User: The target is a Lar family restriction alleviation protein.

Target sequence: MKLPVCPDCGLPPEFHWKNYTFGSCSGSLKCPNEHYRVQHSYWAGGKNKARHALEQKWAEAVNKIEVKNG

Starting antibody Fv, numbered sequentially along each chain: VH: EVQLQQSGAELVKPGASVKLSCTSSGFTIDDPLIQWVKQRPEEGLEWIGRIFTESRSTKYDPKFQGKATITVDTSSNTAYLQLNSLTSEDTALYYCTRLDLIDGIIFNYWGQGTLVTVSA VL: DIQMTQSPASLSASVGETVTITCRASGNIGTDLSWFQQKQGKSPQLLVYSASTLADGVPSRFSGSGSGTQYSLKINSLQPEDFGTYYCQHNKNVPYTFGGGTKLEIK

Predicted starting complex, target first:
């Protein structure tokens, strides 16, 4: 699924991943200029599901912004 | 309110196996981390192992490899600890504990413990 | 495997005092350290995770600190309900080993 670009700068969002305690992890999806950001927490080994959740959150966030601005 | 209800006390003979259960009720999440902890009488806590519920990924302390097996049944919100080839060293209170990960925040719950007594 | 050395093994203190319990890890665990409280006859309860993050519902008189290999749990203004046994546990990588415990007695 092709992700919508940042409504402010037109750039595609980028994934960032970080590991925490007990094998917990965080992913985020944000534009390079950090106008908008979504995040999702998951347990180690769940990265593929987290990626799909972030893509969905990003698309929903962009849609909400475009509806508000429309 | 989350509660972990563990199965009742066990009195077993050396060499036998036992399967303990831990059932979650209350607030439900789809991917809790379940851990099992051993506590011998008047002694400290000893980590046995953990299971990530969605992936079924298990890890154990080497001391319990072959001794302990952790499984889950997500349809009944129940985790299990099976202990094999029981000896007197296995006489202990066994806790299940659950970690929920919600927006980067960890919430922790413990069962009441199940006493296993291994007696000749 | 990383071993946790907890001290002191026991401690007596009066209501209103400030106490500090320490743990040392045999290898670098960063901030992947938790503290638990176990009152007599009860299940353990999480107090602190990630070295310094208070768990939900834990009174602010509890605080955790440290990184690397040295960690402390501080209890300010000790209350009667604080007596029990305290355990540290590292959560860096499996096995998630516990310290030997510190029994806190109120006098």
């Amino acid at each position: 699924m092709k992700l919508p670009v940042c409504p402010d700068c037109g750039l595609p969002p980028e994934f960032h991943w970080k590991n925490y305690t007990f094998g917990s992890c965080s992913g985020s999806l944000k534009c390079p200029n950090e106008h908008y950001r979504v995040q999702h927490s998951y347990w180690a080994g769940g990265k593929n599901k987290a990626r799909h959740a972030l893509e969905q959150k990003w698309a929903e966030a962009v849609n909400k912004i475009e509806v508000k601005n429309g | 309110e989350v509660q972990l209800q563990q199965s009742g006390a066990e009195l077993v003979k050396p060499g036998a196996s036992v399967k303990l259960s831990c059932t979650s009720s209350g607030f439900t999440i789809d991917d809790p981390l379940i851990q099992w902890v051993k506590q011998r009488p008047e002694e400290g806590l000893e980590w046995i192992g953990r299971i990530f519920t969605e992936s079924r990924s298990t890890k154990y302390d080497p001391k319990f490899q072959g001794k302990a097996t952790i499984t889950v049944d997500t349809s009944s919100n129940t985790a299990y600890l099976q202990l094999n080839s029981l000896t007197s060293e296995d006489t202990a209170l066994y806790y299940c504990t659950r970690l929920d990960l919600i927006d980067g925040i960890i919430f922790n719950y413990w069962g009441q413990g199940t006493l296993v007594t291994v007696s000749a | 495997d990383i071993q946790m050395t907890q001290s002191p093994a026991s401690l007596s203190a009066s209501v209103g005092e400030t106490v500090t319990i320490t743990c040392r890890a045999s290898g670098n665990i960063g901030t992947d350290l938790s503290w638990f409280q176990q009152k007599q006859g009860k299940s353990p309860q999480l107090l602190v995770y990630s070295a310094s993050t208070l768990a939900d519902g834990v009174p602010s008189r509890f605080s955790g600190s440290g990184s690397g290999t040295q960690y402390s749990l501080k209890i300010n203004s000790l209350q009667p309900e604080d007596f029990g046994t305290y355990y540290c546990q590292h959560n860096k990588n499996v096995p998630y080993t516990f310290g030997g415990g510190t029994k806190l007695e109120i006098k």

Model: All structures and binding outcomes here are computed estimates, untested by experiment.

User: True or false: heavy-chain L99Q/I106L with light-chain N91E changes predicted binding very little from the start.

Model: False; predicted binding deteriorates sharply, and the candidate has no reliable pose. Originally, heavy-chain L99 rests against target F22 and W43, heavy-chain I106 grazes target T21 and F22, and light-chain N91 meets F22 through packing and a backbone hydrogen bond. Polar glutamine and charged glutamate may suit these aromatic surroundings poorly, but the edits cannot be judged separately.

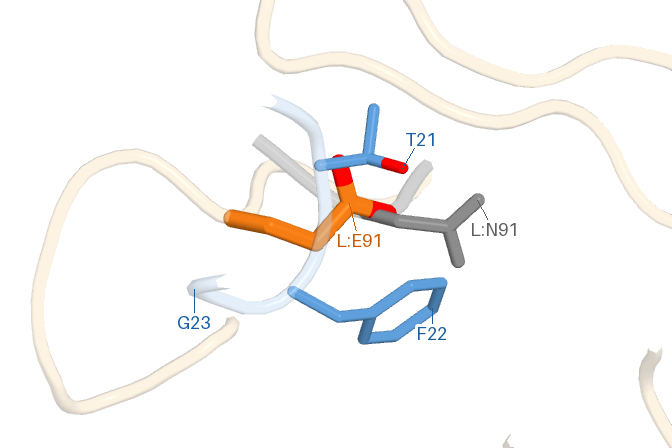
Light-chain N91E near target T21, F22 and G23, with the old side chain gray, the new one orange and target residues blue. These views use one predicted model apiece and draw its polar contacts as dashes; the text counts only contacts that most of the models share.

User: Does heavy-chain D31L/F52I with light-chain D32Q give better predicted affinity than the running best has?

Model: No, far poorer, with no dependable placement. In the starting design, heavy-chain D31 hydrogen-bonds through its backbone to target W43, heavy-chain F52 covers target W43 and A44, and light-chain D32 hydrogen-bonds to target T21. Losing the ring or lengthening the hydrogen-bonding side chain could each matter.

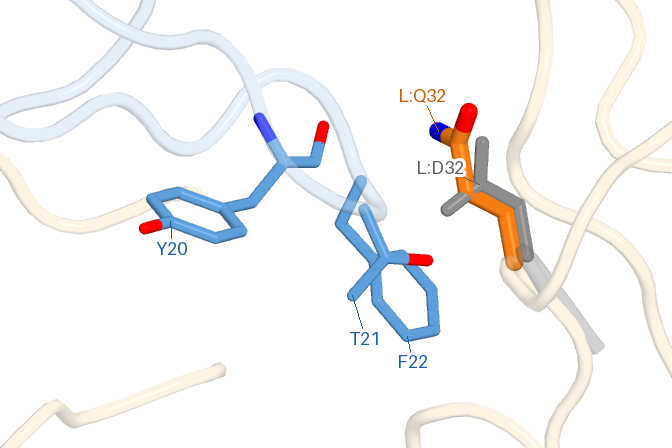
Light-chain D32Q laid onto the earlier pose, beside target Y20, T21 and F22.

User: Does heavy-chain L33P/L101N with light-chain V94D favour binding or disfavour it?

Model: It strongly disfavours predicted binding, and the pose is uncertain. Heavy-chain L33 normally touches target W43, while heavy-chain L101 lies across target S24, S41, Y42 and W43. Light-chain V94 has no lasting contact. Proline might distort CDR-H1, though no single edit can be blamed.

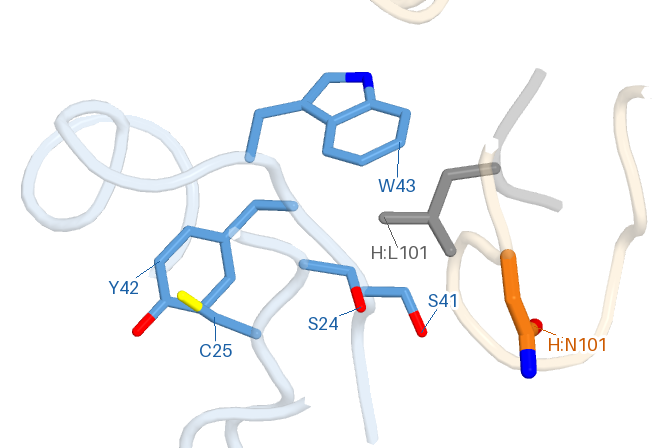
Heavy-chain L101N laid onto the earlier pose, among target S24, C25, S41, Y42 and W43.

User: True or false: compared with the running best, light-chain N91F changes predicted binding very little.

Model: False; predicted binding falls steeply, leaving no trustworthy pose. This CDR-L3 asparagine sits close against target F22, backbone bonded to backbone. A bulky ring probably crowds that fit, even with an aromatic partner.

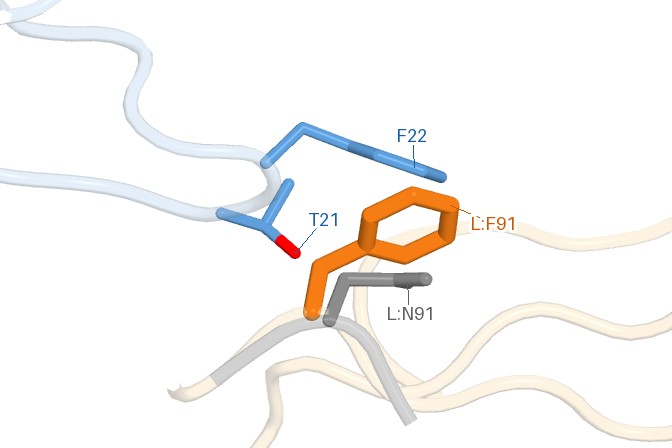
Light-chain N91F laid onto the earlier pose, next to target T21 and F22.

User: Does heavy-chain L101E improve on the running best's predicted affinity?

Model: No, it is much poorer, with no settled pose. The CDR-H3 leucine covers target S24, S41, Y42 and W43, none of them charged. Glutamate would plausibly bury a charge with nothing to balance it. The start remains the running best.

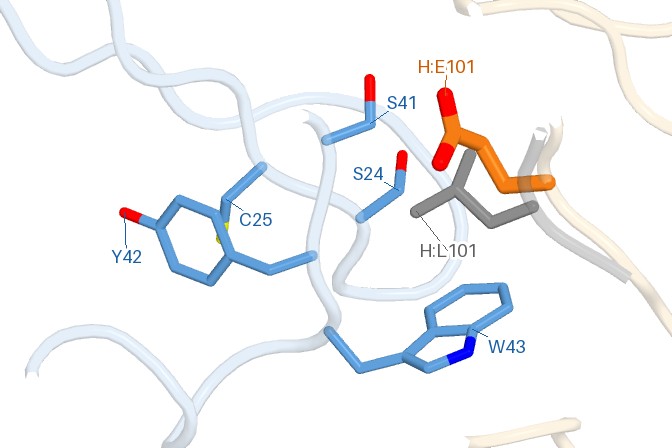
Heavy-chain L101E laid onto the earlier pose, among target S24, C25, S41, Y42 and W43.

User: Does heavy-chain L33M/L101N/I102S favour binding or disfavour it?

Model: It favours predicted binding, and this candidate becomes the running best. Heavy-chain M33 reaches target F22 as well as W43. Heavy-chain N101 keeps contact with target S24 and W43 and adds hydrogen bonds to the backbone of target C25 and Y42, a role that suits a small neutral amide. Heavy-chain S102 brushes target S41, where isoleucine had no steady partner.

The unedited heavy-chain D103 gains a hydrogen bond to target S26, a salt bridge with R37 and contact with Q39. Some contacts go, including heavy-chain G104's bond to target S41. The credit is shared, but L101N's earlier showing evidently depended on its companion edits.

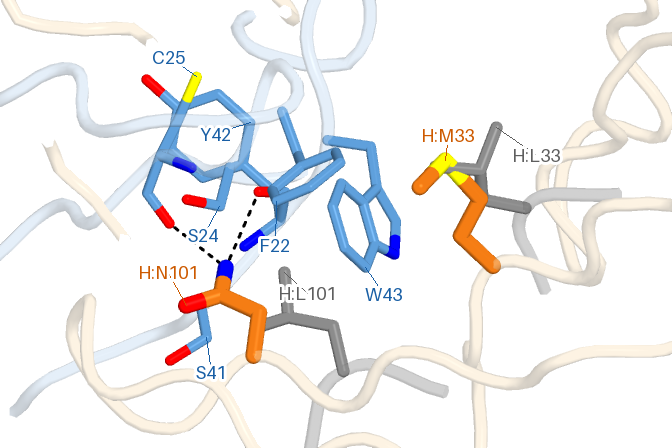
Heavy-chain L101N and L33M with target F22, S24, C25, S41, Y42 and W43.

User: True or false: compared with the running best, light-chain Y96L changes predicted binding very little.

Model: False; predicted binding deteriorates. The CDR-L3 tyrosine leans on target F22, whereas leucine hardly reaches it. In this setting, the lost contact may go uncompensated.

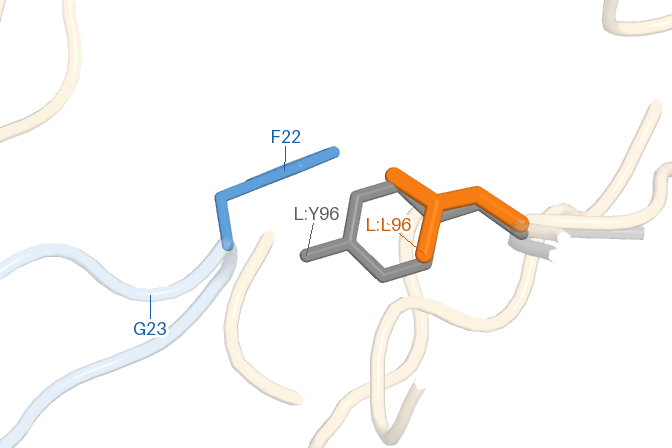
Light-chain Y96L beside target F22 and G23.

User: Does heavy-chain I106L give better predicted affinity than the running best has?

Model: Yes, better, and the edit is carried forward. The CDR-H3 isoleucine only skims target T21 and S24. Leucine settles against target F22, and light-chain Q89 now meets that ring too. Branching farther from the backbone seems to fit this spot better.

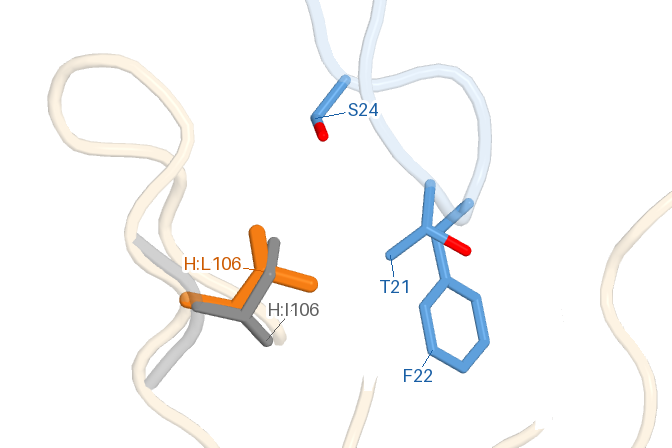
Heavy-chain I106L near target T21, F22 and S24.

User: Does light-chain Y96I favour binding or disfavour it?

Model: It favours predicted binding and joins the running best. The contacts do not explain why: isoleucine gives up tyrosine's contact with target F22, and light-chain S34 and Q89 lose theirs too. Heavy-chain L106 is now present, unlike when Y96L was tried, so this is no clean comparison of leucine with isoleucine.

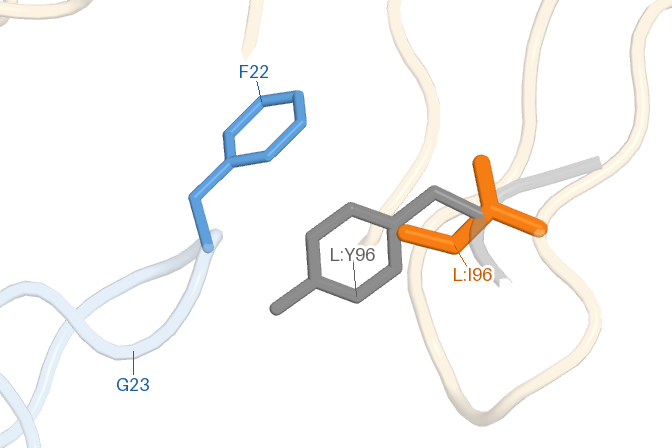
Light-chain Y96I beside target F22 and G23.

User: True or false: compared with the running best, light-chain Y49T/K92R/I96F changes predicted binding very little.

Model: False; predicted binding worsens. In the light chain, framework Y49 loses its faint touch on target T21, and position 92 stays out of steady contact. F96 and Q89 gain contact with target F22, while N91 swaps its hydrogen bond to T21 for a backbone one with F22. That swap might cost something, but the cause is unresolved.

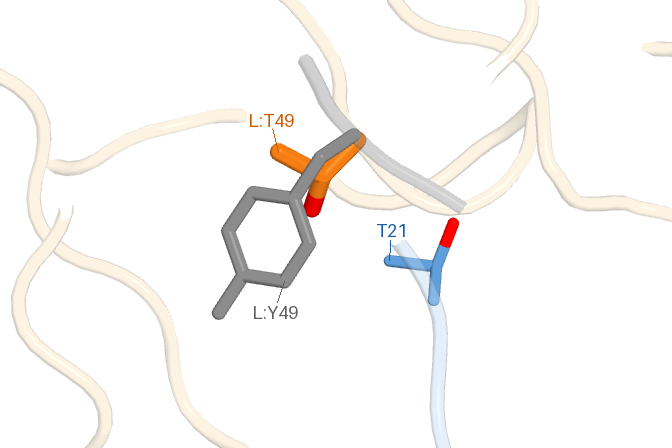
Light-chain Y49T near target T21.

User: Does heavy-chain M33L/F52D/N101M give better predicted affinity than the running best has?

Model: No, far poorer, and the binder adopts a different pose. Heavy-chain L33 keeps target W43 but loses F22, and heavy-chain D52 gives up phenylalanine's contact with W43. Heavy-chain M101 lies against target Y20, its side chain unable to make asparagine's bonds to the target backbone. Together these losses probably unseat the heavy chain.

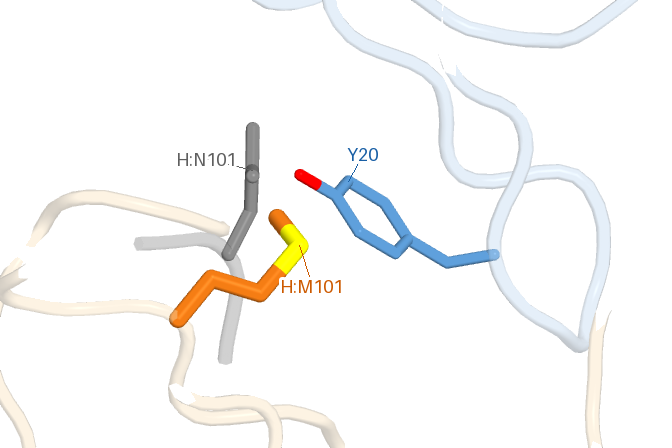
Heavy-chain N101M near target Y20, with the old binder laid onto the new pose.

User: Does heavy-chain P32S favour binding or disfavour it?

Model: It strongly disfavours predicted binding, and no credible pose emerges. The proline only grazes target W43, so direct contact explains little. Its rigidity may hold CDR-H1 in shape for its neighbours, heavy-chain D31 and M33.

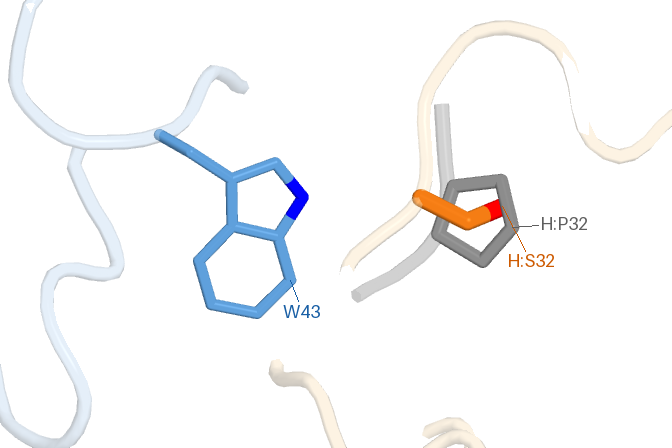
Heavy-chain P32S laid onto the earlier pose, beside target W43.

User: True or false: compared with the running best, heavy-chain L106I changes predicted binding very little.

Model: False; predicted binding deteriorates greatly. Isoleucine still touches target F22, but heavy-chain M33 loses F22 and heavy-chain L99 loses target W43. New contacts from light-chain Y49 to target T21 and light-chain N91 to the F22 backbone do not compensate. Leucine's shape apparently helps its neighbours sit against both rings.

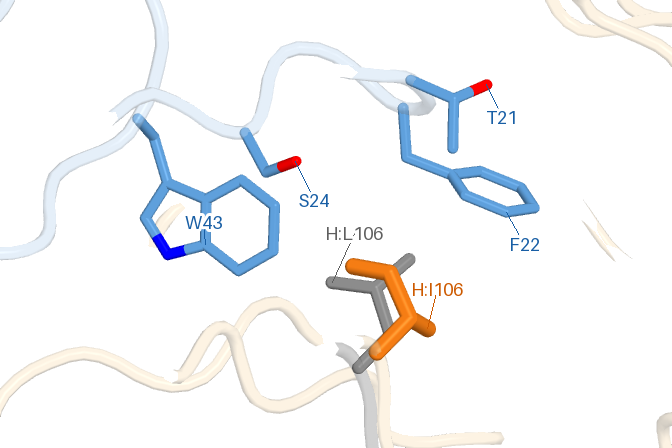
Heavy-chain L106I with target T21, F22, S24 and W43.

User: Does heavy-chain N101L/S102I/L106I give better predicted affinity than the running best has?

Model: No, much poorer. With the starting CDR-H3 restored, heavy-chain L101 covers target S24, S41, Y42 and W43 but lacks asparagine's hydrogen bonds. Heavy-chain I102 has no steady partner, and I106 touches target F22 and W43. Heavy-chain G104 regains its bond to target S41, but M33 loses target F22, and D103 loses target S26 and R37. The missing polar bonds may matter, although L106I alone already causes a large predicted drop.

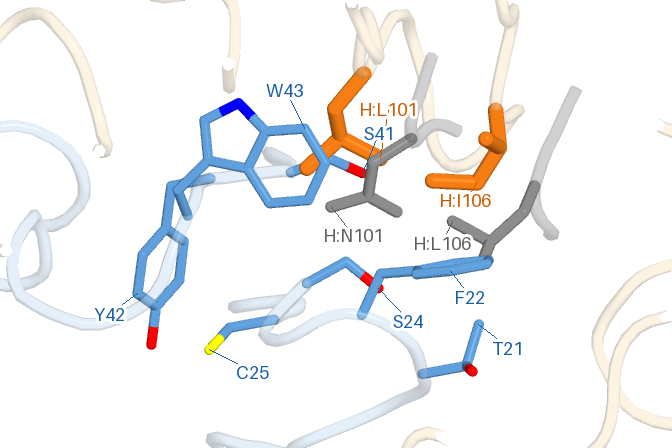
Heavy-chain N101L and L106I with target T21, F22, S24, C25, S41, Y42 and W43.

User: Does heavy-chain Q35F/D103N with light-chain S34R favour binding or disfavour it?

Model: It heavily disfavours predicted binding, with no reliable placement. Heavy-chain Q35 and light-chain S34 both sit at the edge of target F22, where larger side chains could clash. Heavy-chain D103 engages target S26, R37, Q39 and S41, and neutral asparagine cannot keep the R37 salt bridge. Any of these could contribute.

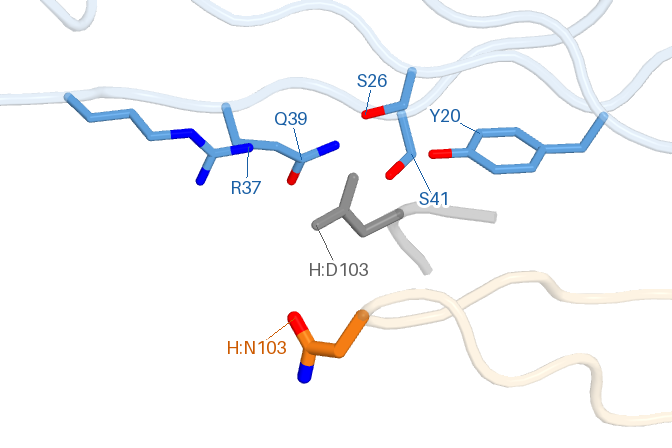
Heavy-chain D103N laid onto the earlier pose, near target Y20, S26, R37, Q39 and S41.

User: Which design is best overall, and what does this target want from a binder?

Model: The best carries heavy-chain L33M/L101N/I102S/I106L and light-chain Y96I. Its predicted binding is far better than the start's, with a confidently modelled interface.

Final sequence: VH: EVQLQQSGAELVKPGASVKLSCTSSGFTIDDPMIQWVKQRPEEGLEWIGRIFTESRSTKYDPKFQGKATITVDTSSNTAYLQLNSLTSEDTALYYCTRLDNSDGILFNYWGQGTLVTVSA VL: DIQMTQSPASLSASVGETVTITCRASGNIGTDLSWFQQKQGKSPQLLVYSASTLADGVPSRFSGSGSGTQYSLKINSLQPEDFGTYYCQHNKNVPITFGGGTKLEIK

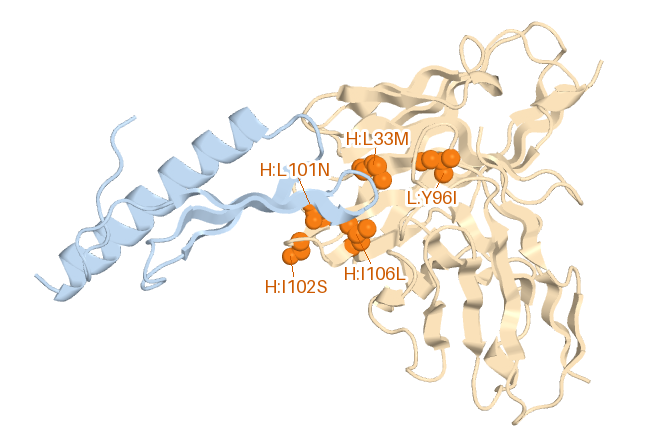
The whole final complex, with the target pale blue, the binder pale orange and side chains that differ from the start as orange spheres.

The predictions favour well-fitted hydrophobic side chains around target F22 and W43. Heavy-chain M33 and L99 touch both, heavy-chain F52 covers W43, and heavy-chain L106 meets F22, with leucine clearly preferred over isoleucine.

Around that core they favour short polar groups. Heavy-chain N101 bonds to the backbone of target C25 and Y42, and light-chain D32 and N91 bond to target T21. Acidic heavy-chain D103 and E54 pair with target R37 and K49, while heavy-chain D31 holds target W43 through its backbone.

They argue against glutamate at heavy-chain 101, a bulky ring at light-chain 91 and serine in place of heavy-chain P32. They also caution against simply adding contacts to target F22: in the final setting, light-chain 96 does better as an isoleucine with no steady contact than as a tyrosine that touches the ring.